The starting design is an antibody Fv modelled against a bacterial toxin of the RelE/ParE family, from a type II toxin-antitoxin system.

Target: MSFRLEIRDRASDEFIESYLWYEQQRNGLGEEFHDEVEEHFAFLRERPEGFAKWRGPYKKINLKRFPYIIVFRVVKDAVVVFSVFHTRRDPKRWGRRR

Starting design: VH: QVQLKESGPGLVAPSQSLSITCTVSGFSLLFNRVNWVRQPPGKGLEWLGMINNQGETTYNSALKSRLSISKDNSKSQVFLKMNSLHTDDTARYYCARRHKDYLLYWGQGTTLTVSS VL: DIQMTQSPASLSASVGETVTITCRASGNIDDNLAWYQQKQGKSPQLLVYYASNLADGVPSRFSGSGSGTQYSLKINSLQPEDFGSYYCQHHYNDRWTFGGGTKLEIK

Here is the predicted structure of the unmutated complex.
């Protein structure tokens, strides 16, 4: 069964910032980052229940090539993505604005 | 790379309705966080409304009764509808993609002329 | 709703001059202000965000400053490509407000 995917505004902003940063490092690297994120989204839509809780009601999945996690919840028939978070940031900063 | 392109009817009679489509390309993750902005000839920018990733909308208070913004995620499109057109609605219409608290990517705009 | 008053409405200057454009908010906007440049016949482009941060690729002759209700865009040593229109912008609670614009013309 395939779940719906919902991307919250914060996750969208975080993705764009990281994509742009990687493109500045090397042409096409941001596209590689995008492809890996999309692969993980496709997997989450098929099998979101197999992941351990990370913090409170939130679950996470680690990217393979990039130091990021995708923070999400399963809500009824949807996977709701709350963040695409860089793993070298202080975890206490997760959820802050600006 | 993120690109936006507006398409619309070009010329419309007064009292009729406008429908303009914003097609977003680049990333499926990033589409549909769109603001509509218009610019009458020789004048400044006027914000019309926005739609976020959840499909929630907010409108310019002065125009709210005539505006509707919607989207189709499967087509990566955002739609602006405006009813009861006046000649004062003649303008270039832009869609622009939000990043944080500013508009980072803009389409080229499409011109609407409201004239009999 | 916050209103943005931008001045001057138009400005004539020569290449090499320094100009300042101002934007006044009707209430405290806590540095949540952006500046855009619009060249003739083109779409607006971001110059400055959060009052003082230059967008990528913007020349250092541009600078933004201000706080509270009063903000400025300064252009040092004007170049031919700097002529056009400039807009300030504020965002709060999914409402977007532009200043009235400043047309910068060659003298």
């Amino acid at each position: 069964m395939s779940f719906r995917l919902e991307i919250r505004d914060r996750a969208s902003d975080e993705f764009i910032e990281s994509y742009l940063w990687y493109e500045q490092q090397r042409n096409g690297l941001g596209e590689e980052f995008h492809d890996e994120v999309e692969e993980h989204f496709a997997f989450l839509r098929e099998r979101p229940e197999g992941f351990a809780k990370w913090r409170g009601p939130y679950k996470k999945i680690n990217l393979k090539r990039f130091p990021y996690i995708i923070v999400f919840r399963v809500v009824k028939d949807a996977v709701v993505v709350f963040s695409v978070f860089h793993t070298r940031r202080d975890p206490k900063r997760w959820g802050r604005r600006r | 790379q993120v690109q936006l392109k507006e398409s619309g009817p070009g010329l419309v009679a007064p009292s009729q309705s406008l429908s303009i489509t914003c097609t977003v390309s680049g990333f499926s993750l990033l589409f549909n966080r769109v603001n509509w902005v218009r610019q009458p000839p020789g004048k400044g920018l006027e914000w019309l409304g926005m739609i976020n990733n959840q499909g929630e909308t907010t409108y310019n208070s002065a125009l709210k009764s005539r505006l509707s913004i919607s989207k189709d995620n499967s087509k990566s499109q955002v739609f602006l509808k405006m009813n009861s057109l006046h000649t004062d609605d003649t303008a270039r219409y832009y869609c622009a993609r939000r990043h944080k608290d500013y508009l980072l990517y803009w389409g080229q705009g499409t011109t609407l002329t409201v004239s009999s | 709703d916050i209103q943005m008053t931008q001045s001057p409405a138009s400005l004539s200057a020569s290449v090499g001059e320094t100009v300042t454009i101002t934007c006044r908010a009707s209430g405290n906007i806590d540095d949540n202000l952006a500046w855009y440049q619009q060249k003739q016949g083109k779409s607006p482009q971001l110059l400055v965000y959060y009052a003082s941060n230059l967008a990528d690729g913007v020349p250092s002759r541009f600078s933004g400053s201000g706080s509270g209700t009063q903000y400025s865009l300064k252009i040092n040593s004007l170049q031919p490509e700097d002529f056009g229109s400039y807009y300030c912008q504020h965002h709060y609670n999914d409402r977007w407000t532009f200043g009235g614009g400043t047309k910068l013309e060659i003298k």

Numbering runs sequentially along each chain, not by an antibody scheme. Binder residues are marked heavy or light. Structures and outcomes alike are computed, so every ranking is a prediction of binding, not a measurement.

The heavy chain makes most of the contacts. In CDR-H1, heavy F27 and L29 lie against target F15 and its neighbours, while heavy R33 pairs with target D13. CDR-H2 hydrogen-bonds to a strand at target I7, and CDR-H3 covers target D13, I16 and E17.

## Heavy 33 and light 30

Problem: What does heavy R33H/light D30N do?

Solution: The mutant ranks worse than the start and cannot be placed confidently. Heavy R33 has a salt bridge to target D13, whereas light D30 only grazes target R98. A shorter, mostly neutral histidine may not sustain that bridge, but the replacements are not tested separately.

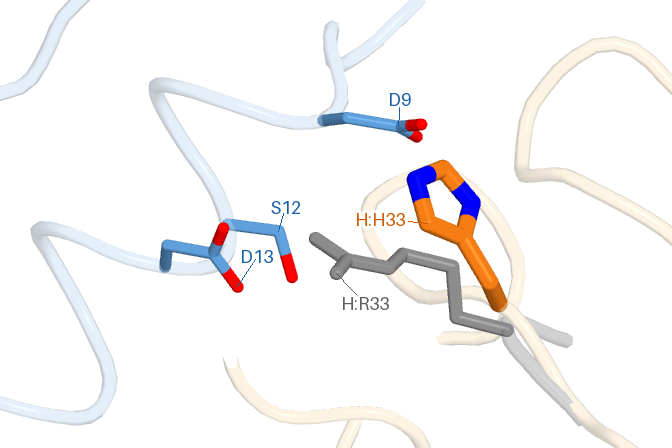
Heavy R33H is overlaid on the earlier pose near target D9, S12 and D13, with the old side chain gray, the new one orange and the target blue. Dashes in these pictures mark polar contacts in a single prediction; some don't hold up in repeat predictions, and the text doesn't count them.

## Heavy 53

Problem: How does heavy N53L fare in CDR-H2?

Solution: It ranks worse, with no reliable pose. The asparagine hydrogen-bonds to the backbone of target I7, and leucine's nonpolar side chain cannot, which may explain the drop.

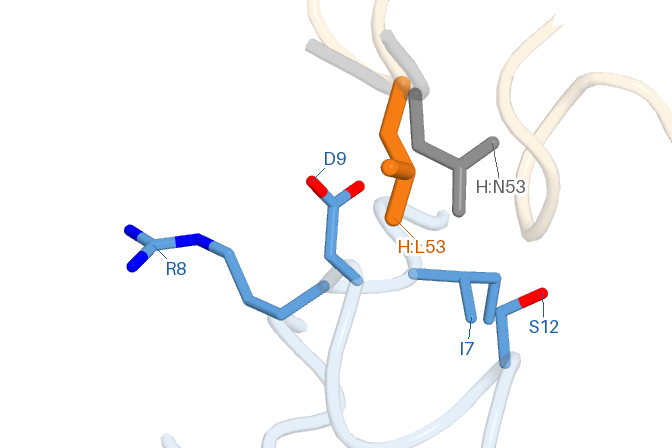
Heavy N53L is overlaid on the earlier pose beside target I7, R8, D9 and S12.

## Heavy 28 and 32

Problem: What follows from heavy S28G/N32T in CDR-H1?

Solution: This pair ranks better and is carried forward. Heavy S28's hydrogen bond to target E38 gives way to a glycine that just brushes target H34, and heavy 32 has no lasting contact either way. Heavy N53 and Q54 gain packing against target I7 and E6, respectively. The loops may settle differently, though neither replacement can be credited alone.

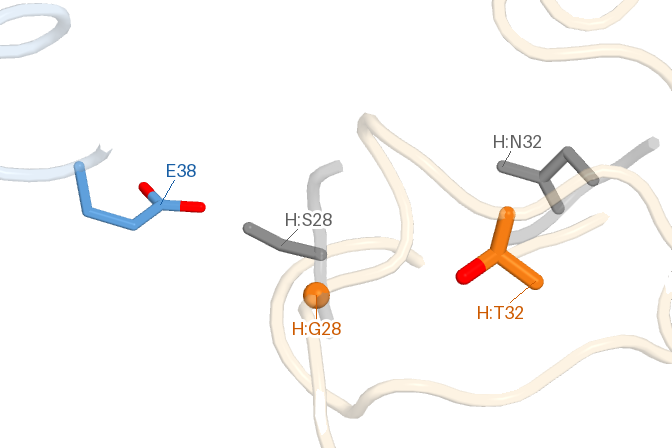
Heavy S28G/N32T is shown with target E38.

## Heavy 54

Problem: What if heavy Q54N shortens a CDR-H2 side chain?

Solution: The mutant ranks better and becomes the best design so far. Both amides rest on target E6 and hydrogen-bond to the target I7 backbone, so the contacts do not explain the gain.

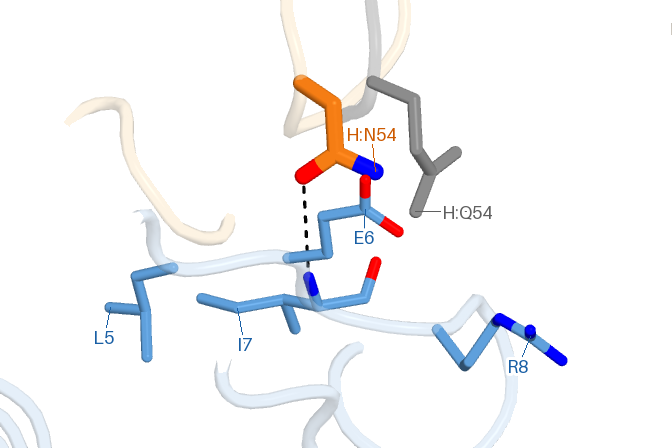
Heavy Q54N is shown beside target L5, E6, I7 and R8.

## Heavy 100

Problem: How does CDR-H3 respond to heavy K100V?

Solution: The design ranks far worse, and its placement becomes uncertain. The lysine lies against target D13 and hydrogen-bonds to it through the main chain. Valine removes a positive charge near an acidic surface, and its branching may disturb the loop.

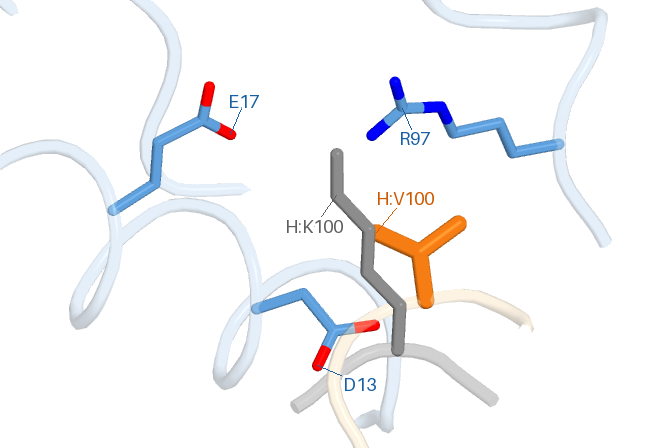
Heavy K100V is shown with target D13, E17 and R97.

## Heavy 28 and 33

Problem: Where does heavy G28I/R33S leave the design?

Solution: It ranks far worse, without a dependable pose. Heavy R33 now bridges target D9 and D13, which a short, neutral serine cannot do. Isoleucine also adds bulk where glycine skims target H34, so either replacement could be responsible.

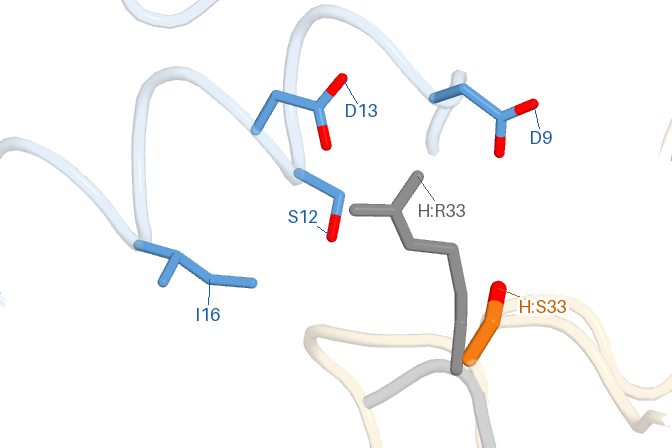
Heavy R33S is overlaid on the earlier pose near target D9, S12, D13 and I16.

## Heavy 54 and 98

Problem: What comes of heavy N54S/R98D?

Solution: Together they rank far worse. Heavy S54 loses the bond to the target I7 backbone and hardly reaches target E6. Heavy D98 gives up the salt bridge to target D9, and heavy H99 comes off target D13. Repulsion between acids is plausible, but the two replacements are confounded.

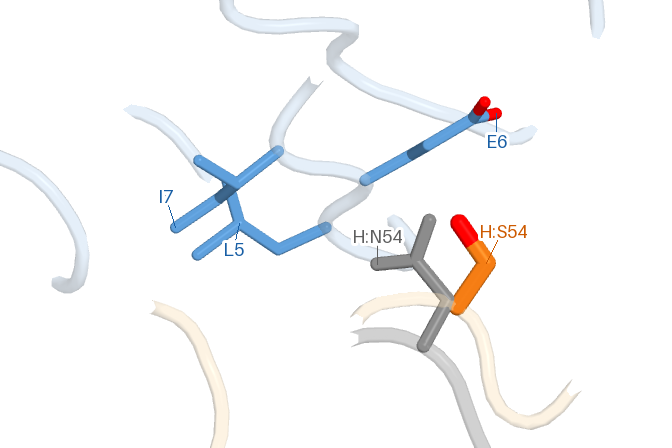
Heavy N54S is shown beside target L5, E6 and I7.

## Heavy 99

Problem: How does heavy H99F fare in CDR-H3?

Solution: It ranks better and joins the best design so far. Both rings lie across target D13, I16 and E17, and heavy F27 gains a backbone hydrogen bond to target E31. The more hydrophobic ring probably suits I16 and the carbon portions of the two acids.

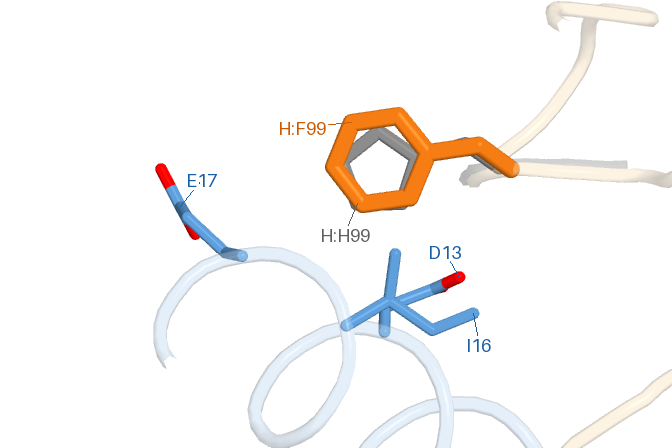
Heavy H99F is shown with target D13, I16 and E17.

## Light 91

Problem: What does light H91Y do in CDR-L3?

Solution: The ranking is about level, and the replacement is not kept. Neither ring touches the target consistently. Heavy L30 picks up target L5, to no evident benefit.

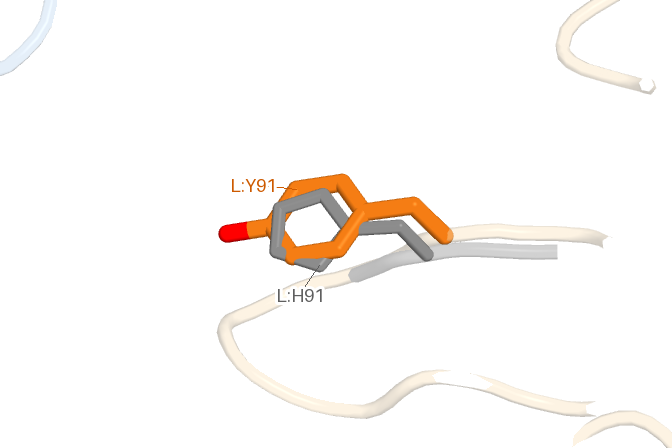
Light H91Y is shown with no target residue close enough to draw.

## Heavy 99 again

Problem: What happens with heavy F99V?

Solution: This mutant ranks worse than the best design so far. Valine keeps target I16 but loses target D13 and E17. Histidine and phenylalanine both span all three, suggesting that breadth matters alongside hydrophobicity.

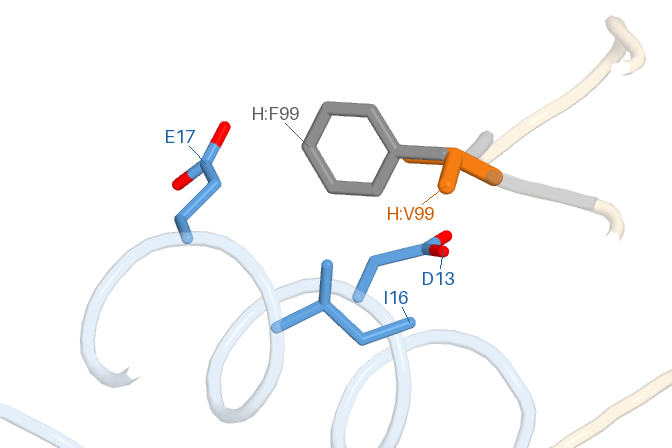
Heavy F99V is shown with target D13, I16 and E17.

## Heavy 31 and 101

Problem: How does heavy F31I/D101R compare?

Solution: The combination ranks worse. Heavy F31 nestles among target I7, F15, H34, V37 and F41, with a backbone hydrogen bond to target S12. Isoleucine retains only I7 and F15. Heavy 101 also loses a faint contact with target R98, so reduced packing is a likely but unisolated cause.

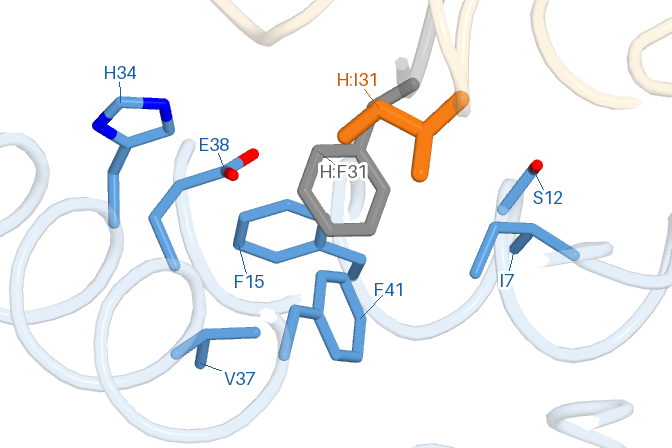
Heavy F31I is shown among target I7, S12, F15, H34, V37, E38 and F41.

## Heavy 31

Problem: What does the added hydroxyl of heavy F31Y do?

Solution: The mutant ranks worse. Tyrosine gains a hydrogen bond to target E38 but leaves target H34 and V37. Backbone bonds from heavy F27, G28 and F31 also disappear. The hydroxyl may shift the ring and loop in this largely hydrophobic pocket.

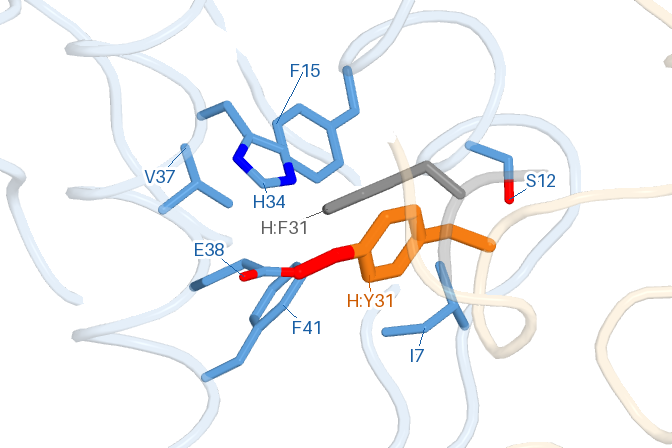
Heavy F31Y is shown among target I7, S12, F15, H34, V37, E38 and F41.

## Heavy 53 again

Problem: What is the effect of heavy N53R?

Solution: It ranks far worse, and no convincing pose emerges. The asparagine fits against target I7 and hydrogen-bonds to its backbone and to target S12. With leucine also ranking worse, the site seems to need a compact polar group, despite the nearby acids.

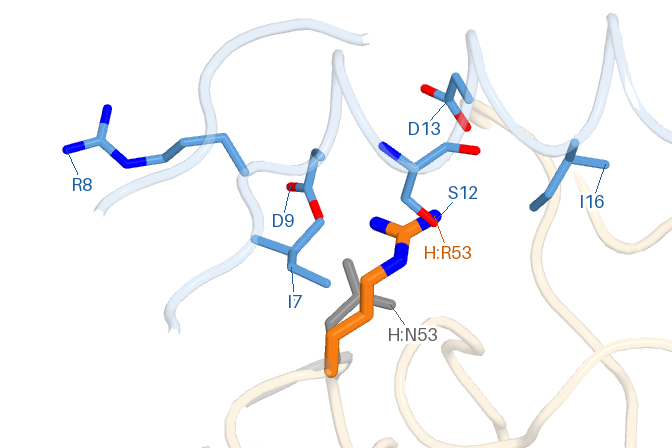
Heavy N53R is overlaid on the earlier pose near target I7, R8, D9, S12, D13 and I16.

## Heavy 98

Problem: How does heavy R98T fare in CDR-H3?

Solution: This replacement ranks far worse. The salt bridge to target D9 becomes a glancing contact with target I16, and heavy R33 loses its bridge to target D13. Threonine is neutral, so losing the arginine appears costly even without aspartate's charge reversal.

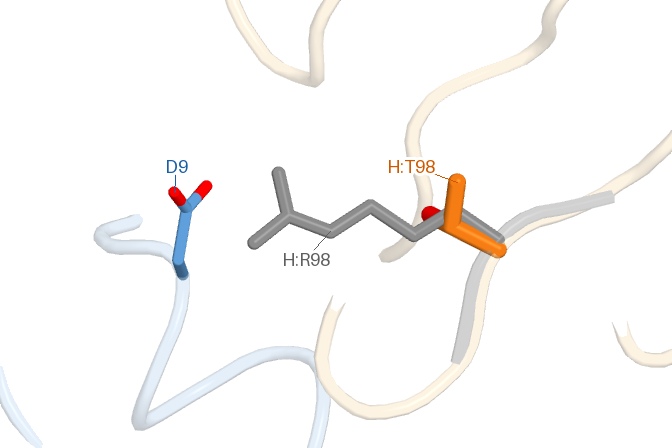
Heavy R98T is shown with target D9.

## Heavy 27

Problem: What does heavy F27K do in CDR-H1?

Solution: The design ranks worse. Lysine keeps target H34 and forms a salt bridge with target D35, but gives up target F15, I16 and Y19 and the bond to target E31. One new charge pair apparently cannot repay that hydrophobic packing.

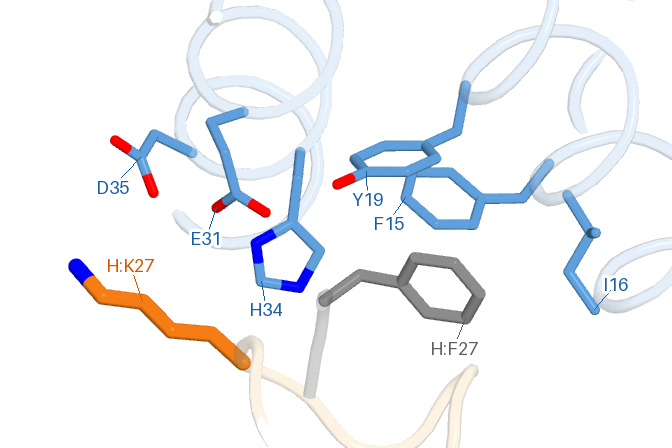
Heavy F27K is shown with target F15, I16, Y19, E31, H34 and D35.

## Heavy 33

Problem: What follows from heavy R33Y?

Solution: The mutant ranks far worse. Arginine bridges target D9 and D13 and hydrogen-bonds to target S12, while tyrosine contacts and bonds to D9 alone. Heavy R98 picks up D13 without rescuing the design. As the histidine and serine mutants hint, this position probably needs both length and positive charge.

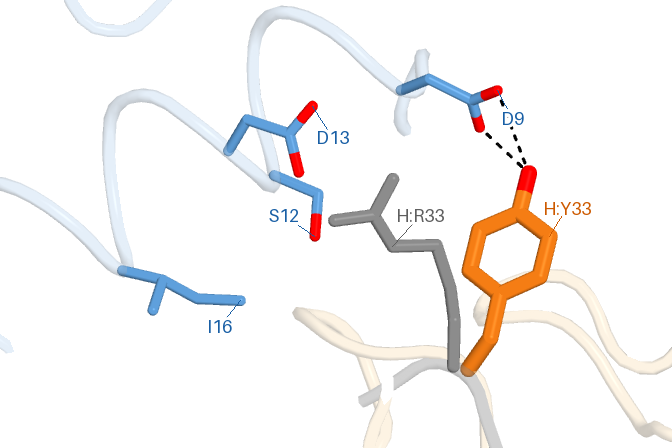
Heavy R33Y is shown with target D9, S12, D13 and I16.

## Heavy 31 again

Problem: What if heavy F31G removes the side chain?

Solution: It ranks worse. The backbone bond to target S12 survives, but all the ring's packing goes, as do the links from heavy N54 to target I7 and heavy R98 to target D9. Like the isoleucine and tyrosine mutants, this suggests that phenylalanine fills the pocket most snugly.

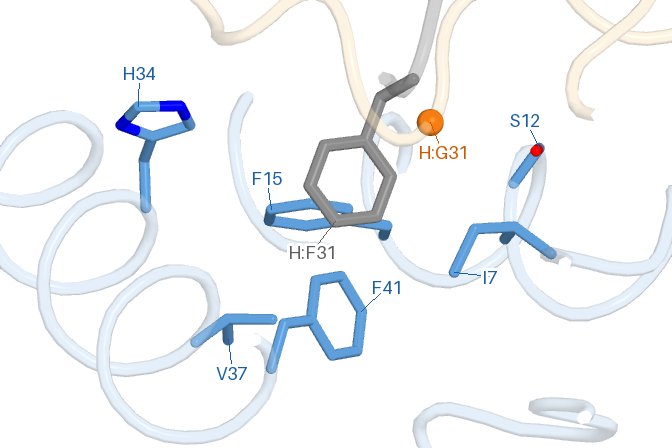
Heavy F31G is shown among target I7, S12, F15, H34, V37 and F41.

## Heavy 54 again

Problem: How does heavy N54S fare by itself?

Solution: Alone, it ranks worse. Serine loses hold of target E6 and I7, and the bonds from heavy F31 to target S12 and heavy R98 to target D9 also go. Serine is probably too short to reach the strand as either amide does. The steeper drop with heavy R98D suggests that both replacements hurt that pair.

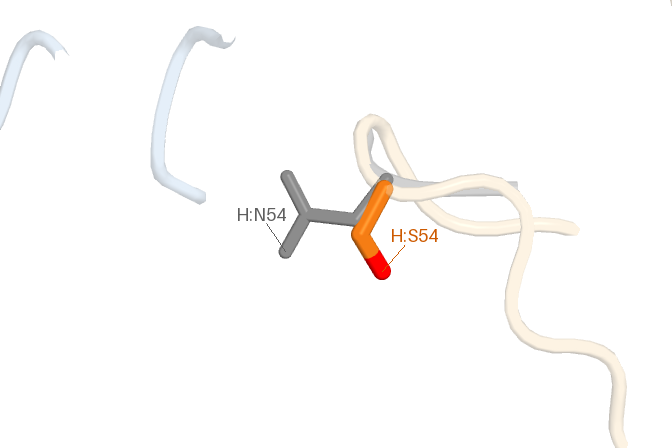
Heavy N54S is shown with the old binder overlaid on the new pose and no target residue close enough to draw.

## What the target wants

The best design overall carries heavy S28G/N32T/Q54N/H99F. It ranks far better than the start, and its predicted interface is confident.

Final design: VH: QVQLKESGPGLVAPSQSLSITCTVSGFGLLFTRVNWVRQPPGKGLEWLGMINNNGETTYNSALKSRLSISKDNSKSQVFLKMNSLHTDDTARYYCARRFKDYLLYWGQGTTLTVSS VL: DIQMTQSPASLSASVGETVTITCRASGNIDDNLAWYQQKQGKSPQLLVYYASNLADGVPSRFSGSGSGTQYSLKINSLQPEDFGSYYCQHHYNDRWTFGGGTKLEIK

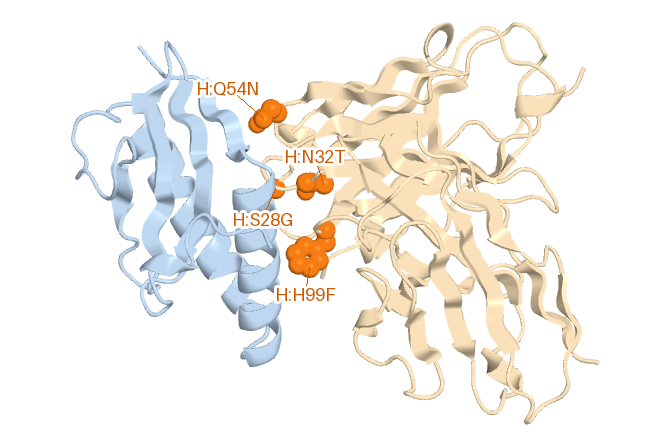
The final complex shows the target in pale blue and the binder in pale orange, with changed side chains as orange spheres.

The predictions favor phenylalanine at three places: heavy 31 in the pocket around target I7, F15, V37 and F41, heavy 27 against target F15, I16 and Y19, and heavy 99 across target D13, I16 and E17. For the acidic patch at target D9 and D13, they favor arginines at heavy 33 and 98, with lysine at heavy 100. Along the strand at target E6 and I7, they favor asparagines at heavy 53 and 54. Heavy G28 and T32 are supported only as a pair.

The changes to avoid, on these predictions, are removing those positive charges, shrinking the rings, adding a hydroxyl at heavy 31, putting a bulky residue at heavy 53 and shortening heavy 54 to serine. A new hydrogen bond or salt bridge does not appear to make up for lost aromatic packing.